# Designing a nanobody against a DUF4926 domain-containing protein

Our target is a DUF4926 domain-containing protein from Bacillaceae.

Target sequence: MNNPLCKLLEQVPEGTRVKELMMNGEDVSGVETFVEYDSVTGLAIFKNDSNSTFVAVAERIDMIEFITE

Starting nanobody, numbered sequentially along the chain: QVKLEESGGGSVQTGGSLRLTCAASGRTSDILAVGWFRQAPGKEREFVSGIVWKIGYPGYADSVKGRFTISRDNAKNTVDLQMNSLKPEDTAIYYCAAATGGVSFDDEEDYDYWGQGTQVTVSS

Predicted structure:
Amino acid sequence: MNNPLCKLLEQVPEGTRVKELMMNGEDVSGVETFVEYDSVTGLAIFKNDSNSTFVAVAERIDMIEFITE
Amino acid sequence: QVKLEESGGGSVQTGGSLRLTCAASGRTSDILAVGWFRQAPGKEREFVSGIVWKIGYPGYADSVKGRFTISRDNAKNTVDLQMNSLKPEDTAIYYCAAATGGVSFDDEEDYDYWGQGTQVTVSS
Repeated sequence: MNNPLCKLLEQVPEGTRVKELMMNGEDVSGVETFVEYDSVTGLAIFKNDSNSTFVAVAERIDMIEFITE
Repeated sequence: QVKLEESGGGSVQTGGSLRLTCAASGRTSDILAVGWFRQAPGKEREFVSGIVWKIGYPGYADSVKGRFTISRDNAKNTVDLQMNSLKPEDTAIYYCAAATGGVSFDDEEDYDYWGQGTQVTVSS
């Protein structure tokens, strides 16, 4: 994957908090933390606010903003 | 198109075990995740467990965590739900479902394909 967002995700630590995630021009509500990006499959995995899992094709993410402290 | 068929349902006593299988066919390469949901009589359908198809990353509802194990078989295009330490409150029709787009495991509206369901009955 040569997508710049995908390359960034390779460097993000597990557990990093997500401020905002946009897909298909809309905010994906409830996503709270980043779990992992798998560069072989192109999938990004997150935890949502119910402690469940959100998974998406990373190339389909429009924008992501993390909370850094 | 993706087709899902559940199997392995049945009756057991409290403390027993059952193993459910969801067999996927058709365009299975499009599947991002498979989930198990259940619906008890008079209740809303609820999330039980999910798995990221290509990676094998699992998730569980709190009510089944530690008792149920979800797994996939790459060779058979199946997802299994091993259910141990069953309780009467686990009695329900269990459905498998597949998502081909971005999906929150516990959001049934994110799943595009559904099996017909299999009955699990746990007696006292």

Every structure and outcome we discuss is a computed prediction, and none has been measured.

## CDR3 and CDR2 along the target's strands

We begin with S104K, which is predicted to weaken binding. The binder's S104, in CDR3, only grazes the target's N48, T53 and F54. Lysine rests against F54 and hydrogen-bonds to the target's S29 backbone, while the binder's V103 settles against the target's V55. In CDR1, however, L32 lets go of the target's V57, which may offset the new contacts. The starting design remains the incumbent, our best so far.

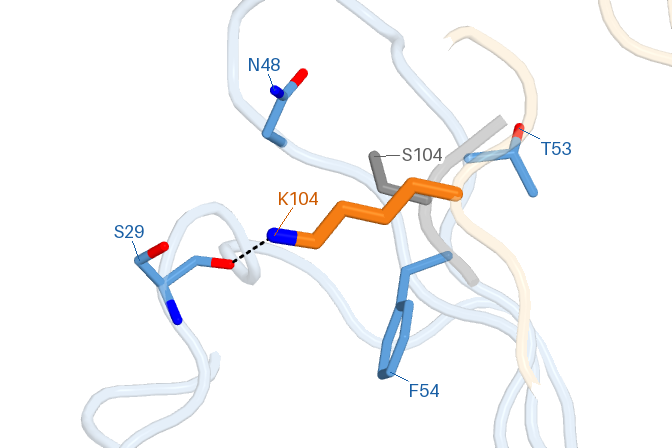
S104K near the target's S29, N48, T53 and F54, with the old side chain gray, the new one orange and target residues blue. The close-ups each come from a single predicted structure, whose polar contacts are dashed; a bond that most other predictions lack is treated as absent in the text.

The mutant containing I55L is expected to bind about as tightly as the incumbent. This CDR2 isoleucine lies against the target's D38 and L43, and leucine also reaches T41 and I45. Rearranging the same carbons spreads the contact without evident benefit, so isoleucine stays.

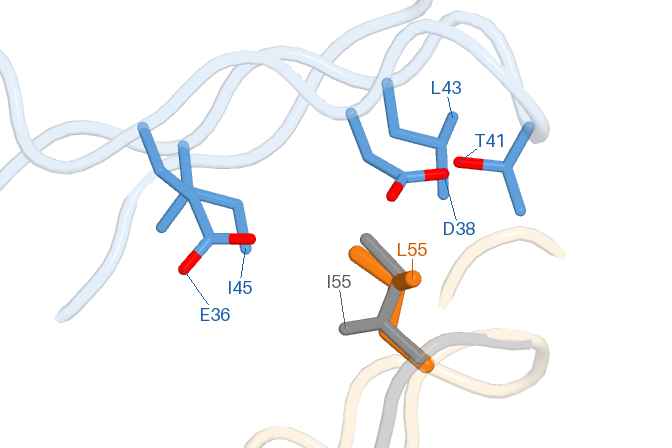
I55L beside the target's E36, D38, T41, L43 and I45.

For F105L, the predicted binding outlook is strongly negative. The binder's F105, in CDR3, makes a backbone hydrogen bond with the target's T53 and also rests against that residue. With leucine, no reliable bound structure emerges. Leucine offers the same backbone and is still hydrophobic, so the ring's size or flatness may matter.

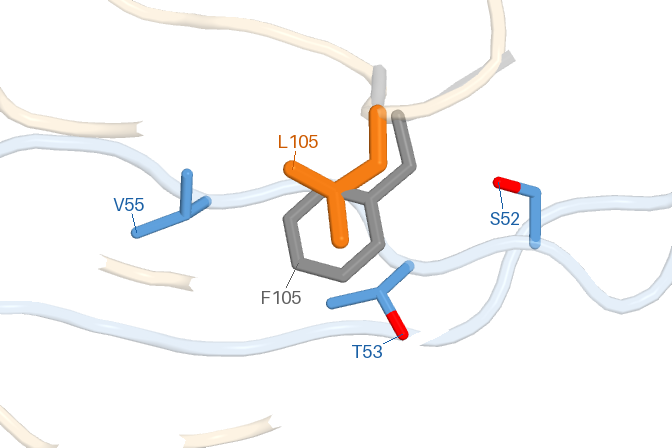
F105L near the target's S52, T53 and V55.

F105T, assessed against the target, gives a large computed loss in affinity. Threonine generally suits a strand, but it is small and partly polar, and probably cannot cover the target's T53 as the ring does. The complex cannot be modelled with confidence.

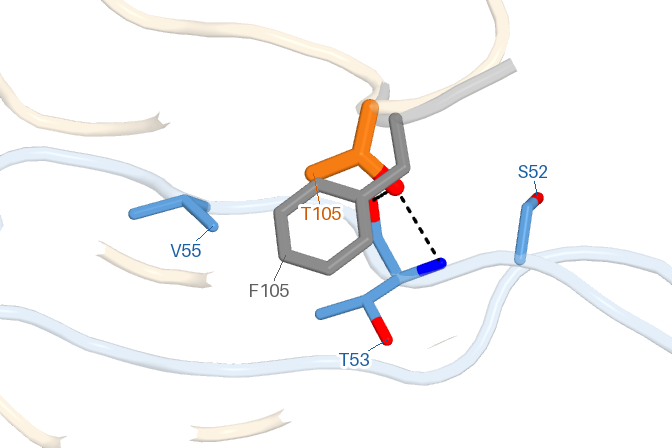
F105T with the target's S52, T53 and V55.

V103I/F105N is predicted to weaken binding greatly. The binder's V103 bonds backbone to backbone with the target's V55, so both edits fall where CDR3 pairs with the target's strand. The binding position becomes uncertain. Losing the ring may be enough, but we cannot separate the edits.

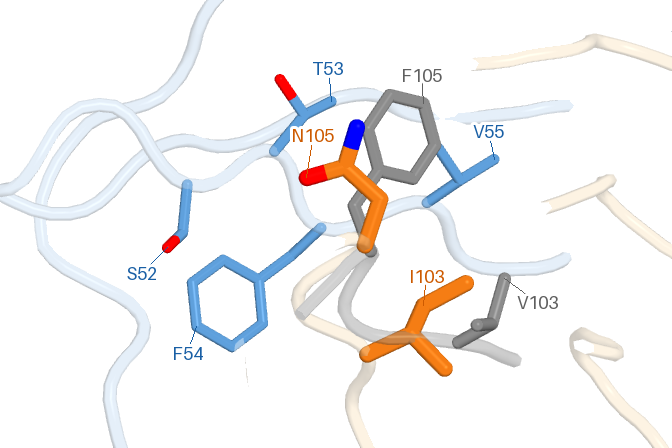
V103I/F105N along the target's S52, T53, F54 and V55.

The sequence containing F105L/D106N is modelled as binding far more loosely. The binder's D106 hydrogen-bonds to the target's S50 and touches S52, and asparagine removes its charge. We get no dependable structure, as with F105L alone, so we learn little about the asparagine.

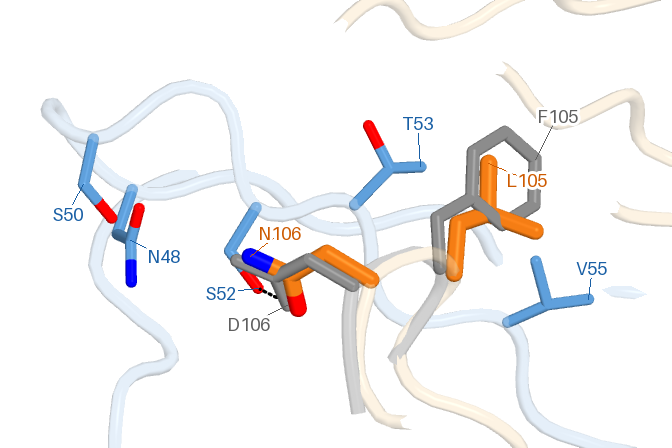
F105L/D106N near the target's N48, S50, S52, T53 and V55.

With F105Q, the computed outlook is sharply negative. Glutamine has length, but is flexible and polar, and the binder finds no convincing placement. Together with leucine and threonine, this suggests that the target's T53 is best met by a broad aromatic face. The incumbent keeps F105.

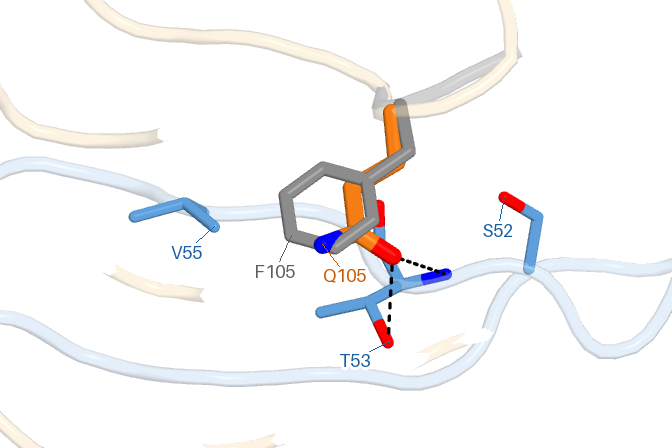
F105Q beside the target's S52, T53 and V55.

## CDR1 and the adjoining loops

Mutant L32P shows a predicted loss in affinity. The binder's L32, in CDR1, lies against the target's A56 and V57, whereas proline touches L43 instead. Its short ring and constrained backbone may suit this nonpolar patch less well, and we keep leucine.

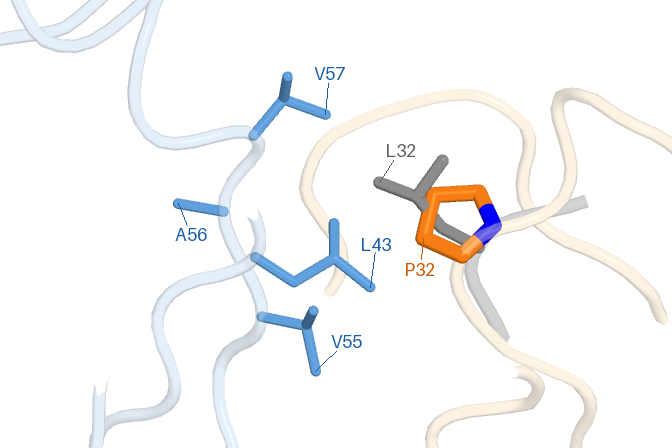
L32P near the target's L43, V55, A56 and V57.

V103A is predicted to strengthen binding. Alanine preserves the backbone hydrogen bond to the target's V55, so the contacts do not explain the difference. Perhaps valine's paired methyl groups fit a little awkwardly here. This mutant becomes the incumbent, and we carry A103 forward.

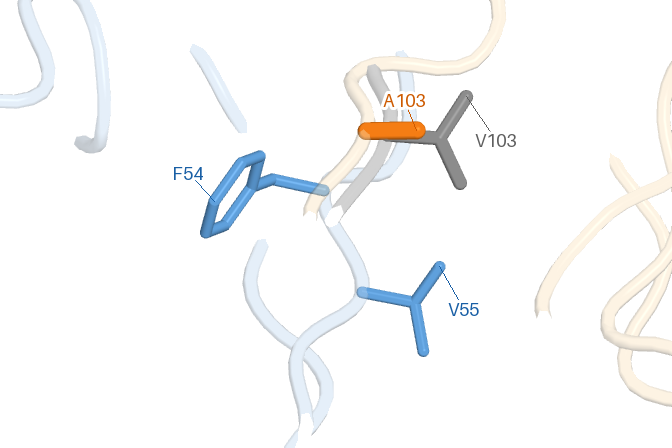
V103A alongside the target's F54 and V55.

The mutant containing L32I/G101P is expected to bind much more loosely. Isoleucine touches the target's L43, V55 and A56 but leaves V57. In CDR3, G101 has no lasting contact, while proline meets the target's R60. Despite the added contacts, proline may restrict a loop that needs glycine's freedom, though either edit could be responsible.

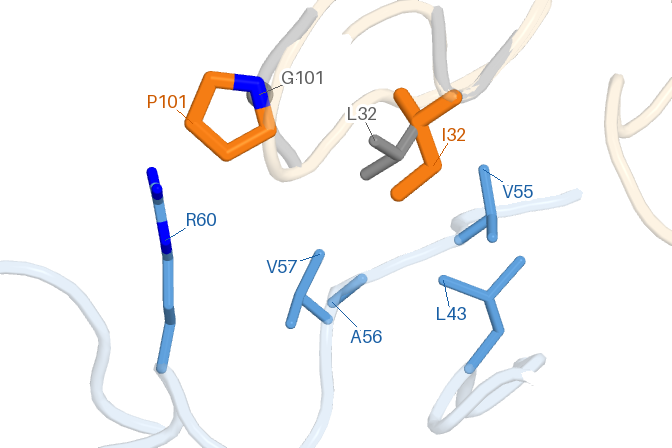
L32I/G101P with the target's L43, V55, A56, V57 and R60.

For G101P/S104P, the modelled outlook is strongly negative. Neither original residue does much directly, with S104 just brushing the target's N48, T53 and F54, yet the mutant has no trustworthy bound structure. Prolines stiffen the chain and lack a backbone NH, so together they may distort the stretch of CDR3 that pairs with the target.

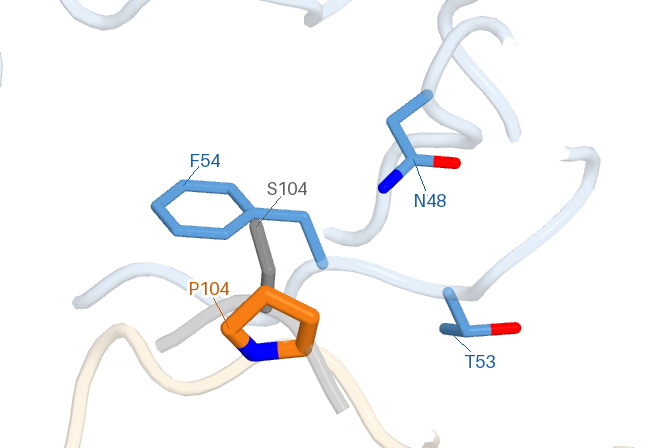
S104P near the target's N48, T53 and F54.

## The face of the sheet

Y57V/F105Y brings a large computed loss in affinity. The binder's Y57, in CDR2, spreads across the target's V35, I45 and T53, a surface valine is probably too short to cover. The other edit adds a hydroxyl to the ring beside the target's T53. The complex is left uncertain, and we cannot tell whether tyrosine alone would be tolerated at 105.

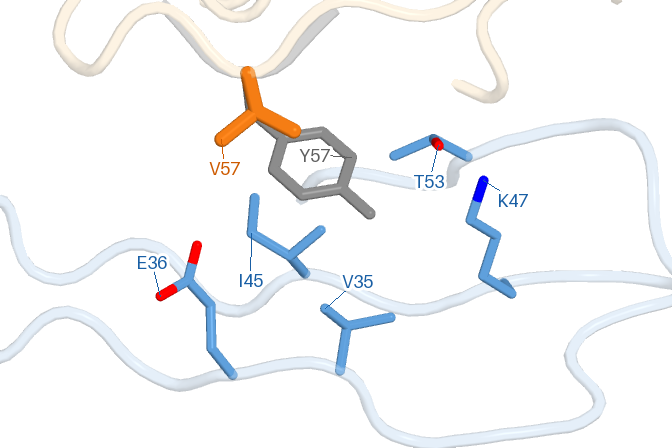
Y57V with the target's V35, E36, I45, K47 and T53.

I55M is predicted to strengthen binding. In the incumbent, the binder's I55 touches the target's D38, T41 and L43; methionine keeps these and extends to E36 and I45. Leucine reached I45 too, without a gain, so methionine's longer, unbranched chain may simply fit this surface better. M55 joins A103 in the new incumbent.

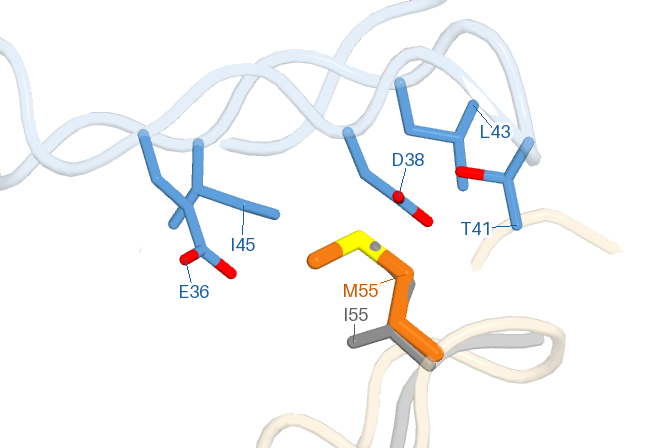
I55M beside the target's E36, D38, T41, L43 and I45.

The sequence containing L32N/A33S is expected to bind far more loosely. Asparagine trades L32's contact with the target's V57 for one with L43, and serine, like alanine, merely skims the target's V55. Farther off, the binder's D106 loses hold of the target's S50 and S52. Making CDR1 more polar beside a nonpolar patch may shift the whole binder, though neither edit is isolated.

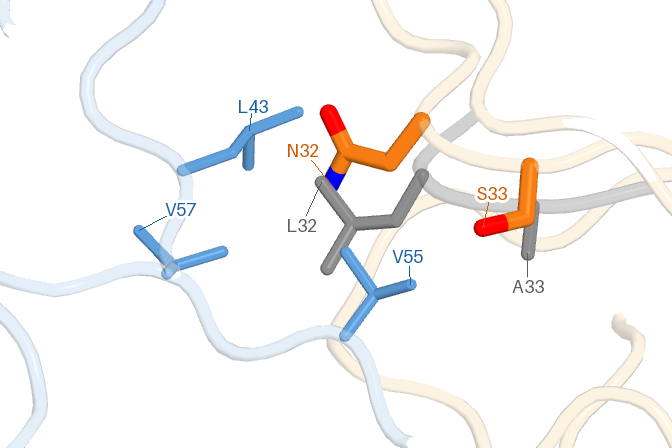
L32N/A33S near the target's L43, V55 and V57.

## CDR3 and the strand's two ends

For D106E, the predicted outlook is strongly negative. Glutamate keeps the charge, the hydrogen bond to the target's S50 and the contact with S52, and it adds a bond to N48. Those contacts do not account for the result. The longer side chain may cost more to hold in place.

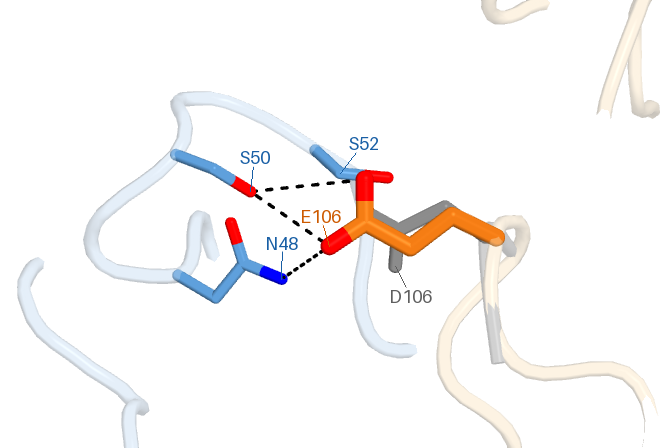
D106E with the target's N48, S50 and S52.

Mutant T100V/A103V shows a computed loss in affinity. The binder's residue 100 stays clear of the target, residue 103 keeps its backbone bond to the target's V55, and L32 picks up the target's L43. Restoring valine undoes an earlier gain, which makes it a plausible cause, although T100V may contribute.

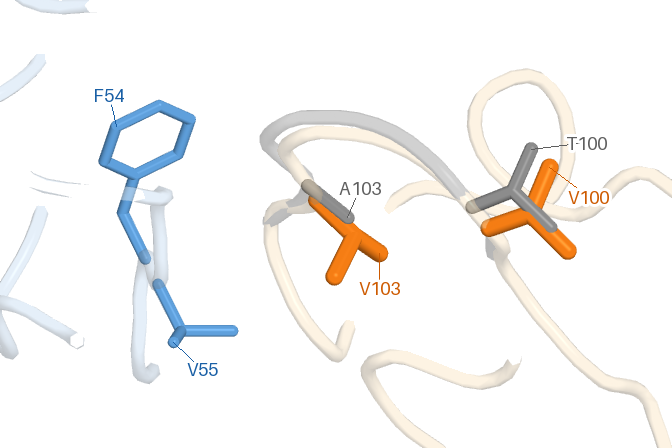
T100V/A103V with the target's F54 and V55.

V52I/G102L is predicted to weaken binding greatly. The binder's V52, in CDR2, touches the target's V55, and isoleucine adds I45. In CDR3, G102 only skirts the target's F54, V55 and A56, while leucine presses against M23, F54 and A56.

Elsewhere, L32 moves from the target's V57 to L43 and V55, D106 gains a hydrogen bond to the target's N48, and M55 leaves the target's E36. Added bulk at either edited position might crowd the interface, but the contacts do not settle it.

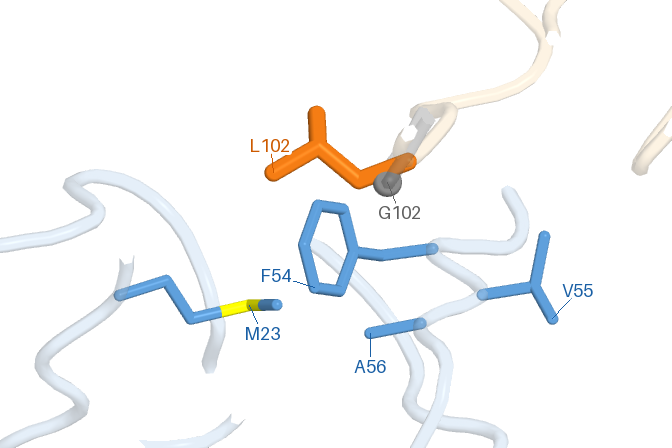
G102L near the target's M23, F54, V55 and A56.

The mutant containing D106T is modelled as binding much more loosely. Threonine hydrogen-bonds to the target's S52 but loses S50. With both the longer glutamate and the shorter, neutral threonine faring poorly, aspartate's particular reach and charge appear suited to this polar turn.

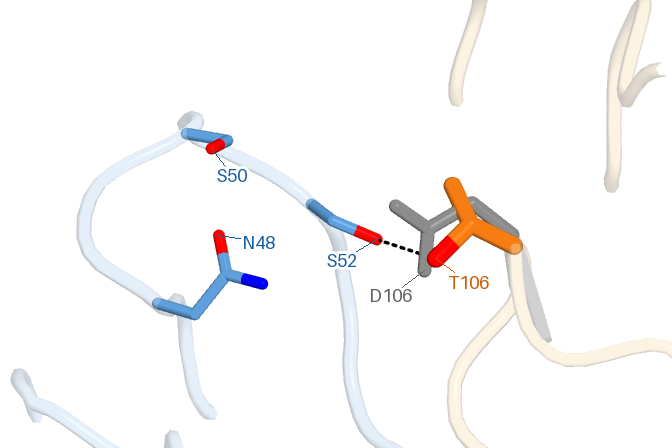
D106T beside the target's N48, S50 and S52.

For G102R/A103T, the computed outlook is positive. Arginine lies across the target's M23, V28, F54 and A56, and threonine maintains the backbone bond to V55. Arginine's long stem can cover nonpolar surface while its charged tip stays hydrated, which may help here, but we cannot credit either edit alone.

The binder's L32, M55 and D106 shift just as they did with V52I/G102L, so those shifts cannot explain the opposite outcomes. This mutant becomes the incumbent.

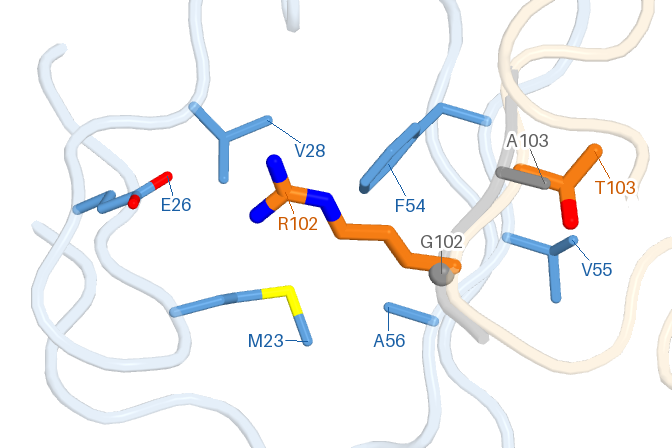
G102R/A103T with the target's M23, E26, V28, F54, V55 and A56.

## The interface as a whole

Our best design carries I55M/G102R/V103T relative to the start. It is predicted to bind far better, and its modelled interface is confident.

Final sequence: QVKLEESGGGSVQTGGSLRLTCAASGRTSDILAVGWFRQAPGKEREFVSGIVWKMGYPGYADSVKGRFTISRDNAKNTVDLQMNSLKPEDTAIYYCAAATGRTSFDDEEDYDYWGQGTQVTVSS

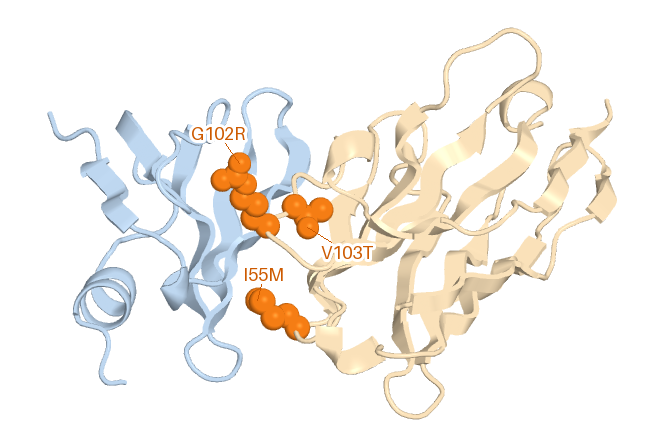
The final complex, with the target pale blue, the binder pale orange and side chains that differ from the start as orange spheres.

So what does this target want? The predictions favor a CDR3 that pairs with its strand, through backbone bonds from binder positions 103 and 105 to the target's V55 and T53. They favor phenylalanine at 105 and aspartate at 106, facing the target's N48, S50 and S52. At 103, alanine is preferred to valine, and threonine works alongside an R102 that covers the target's M23, V28, F54 and A56.

Across the sheet, they favor a flexible methionine at binder position 55, over the target's D38, T41, L43 and I45. They also support keeping the aromatic Y57 and the hydrophobic L32 and V52, although Y57 and V52 were changed only alongside other edits.

They weigh against nonaromatic residues at 105, glutamate or threonine at 106, lysine at 104, the prolines tried in CDR1 and CDR3, and polar replacements at 32 and 33 together. Extra contacts alone do not reliably improve predicted binding to this target.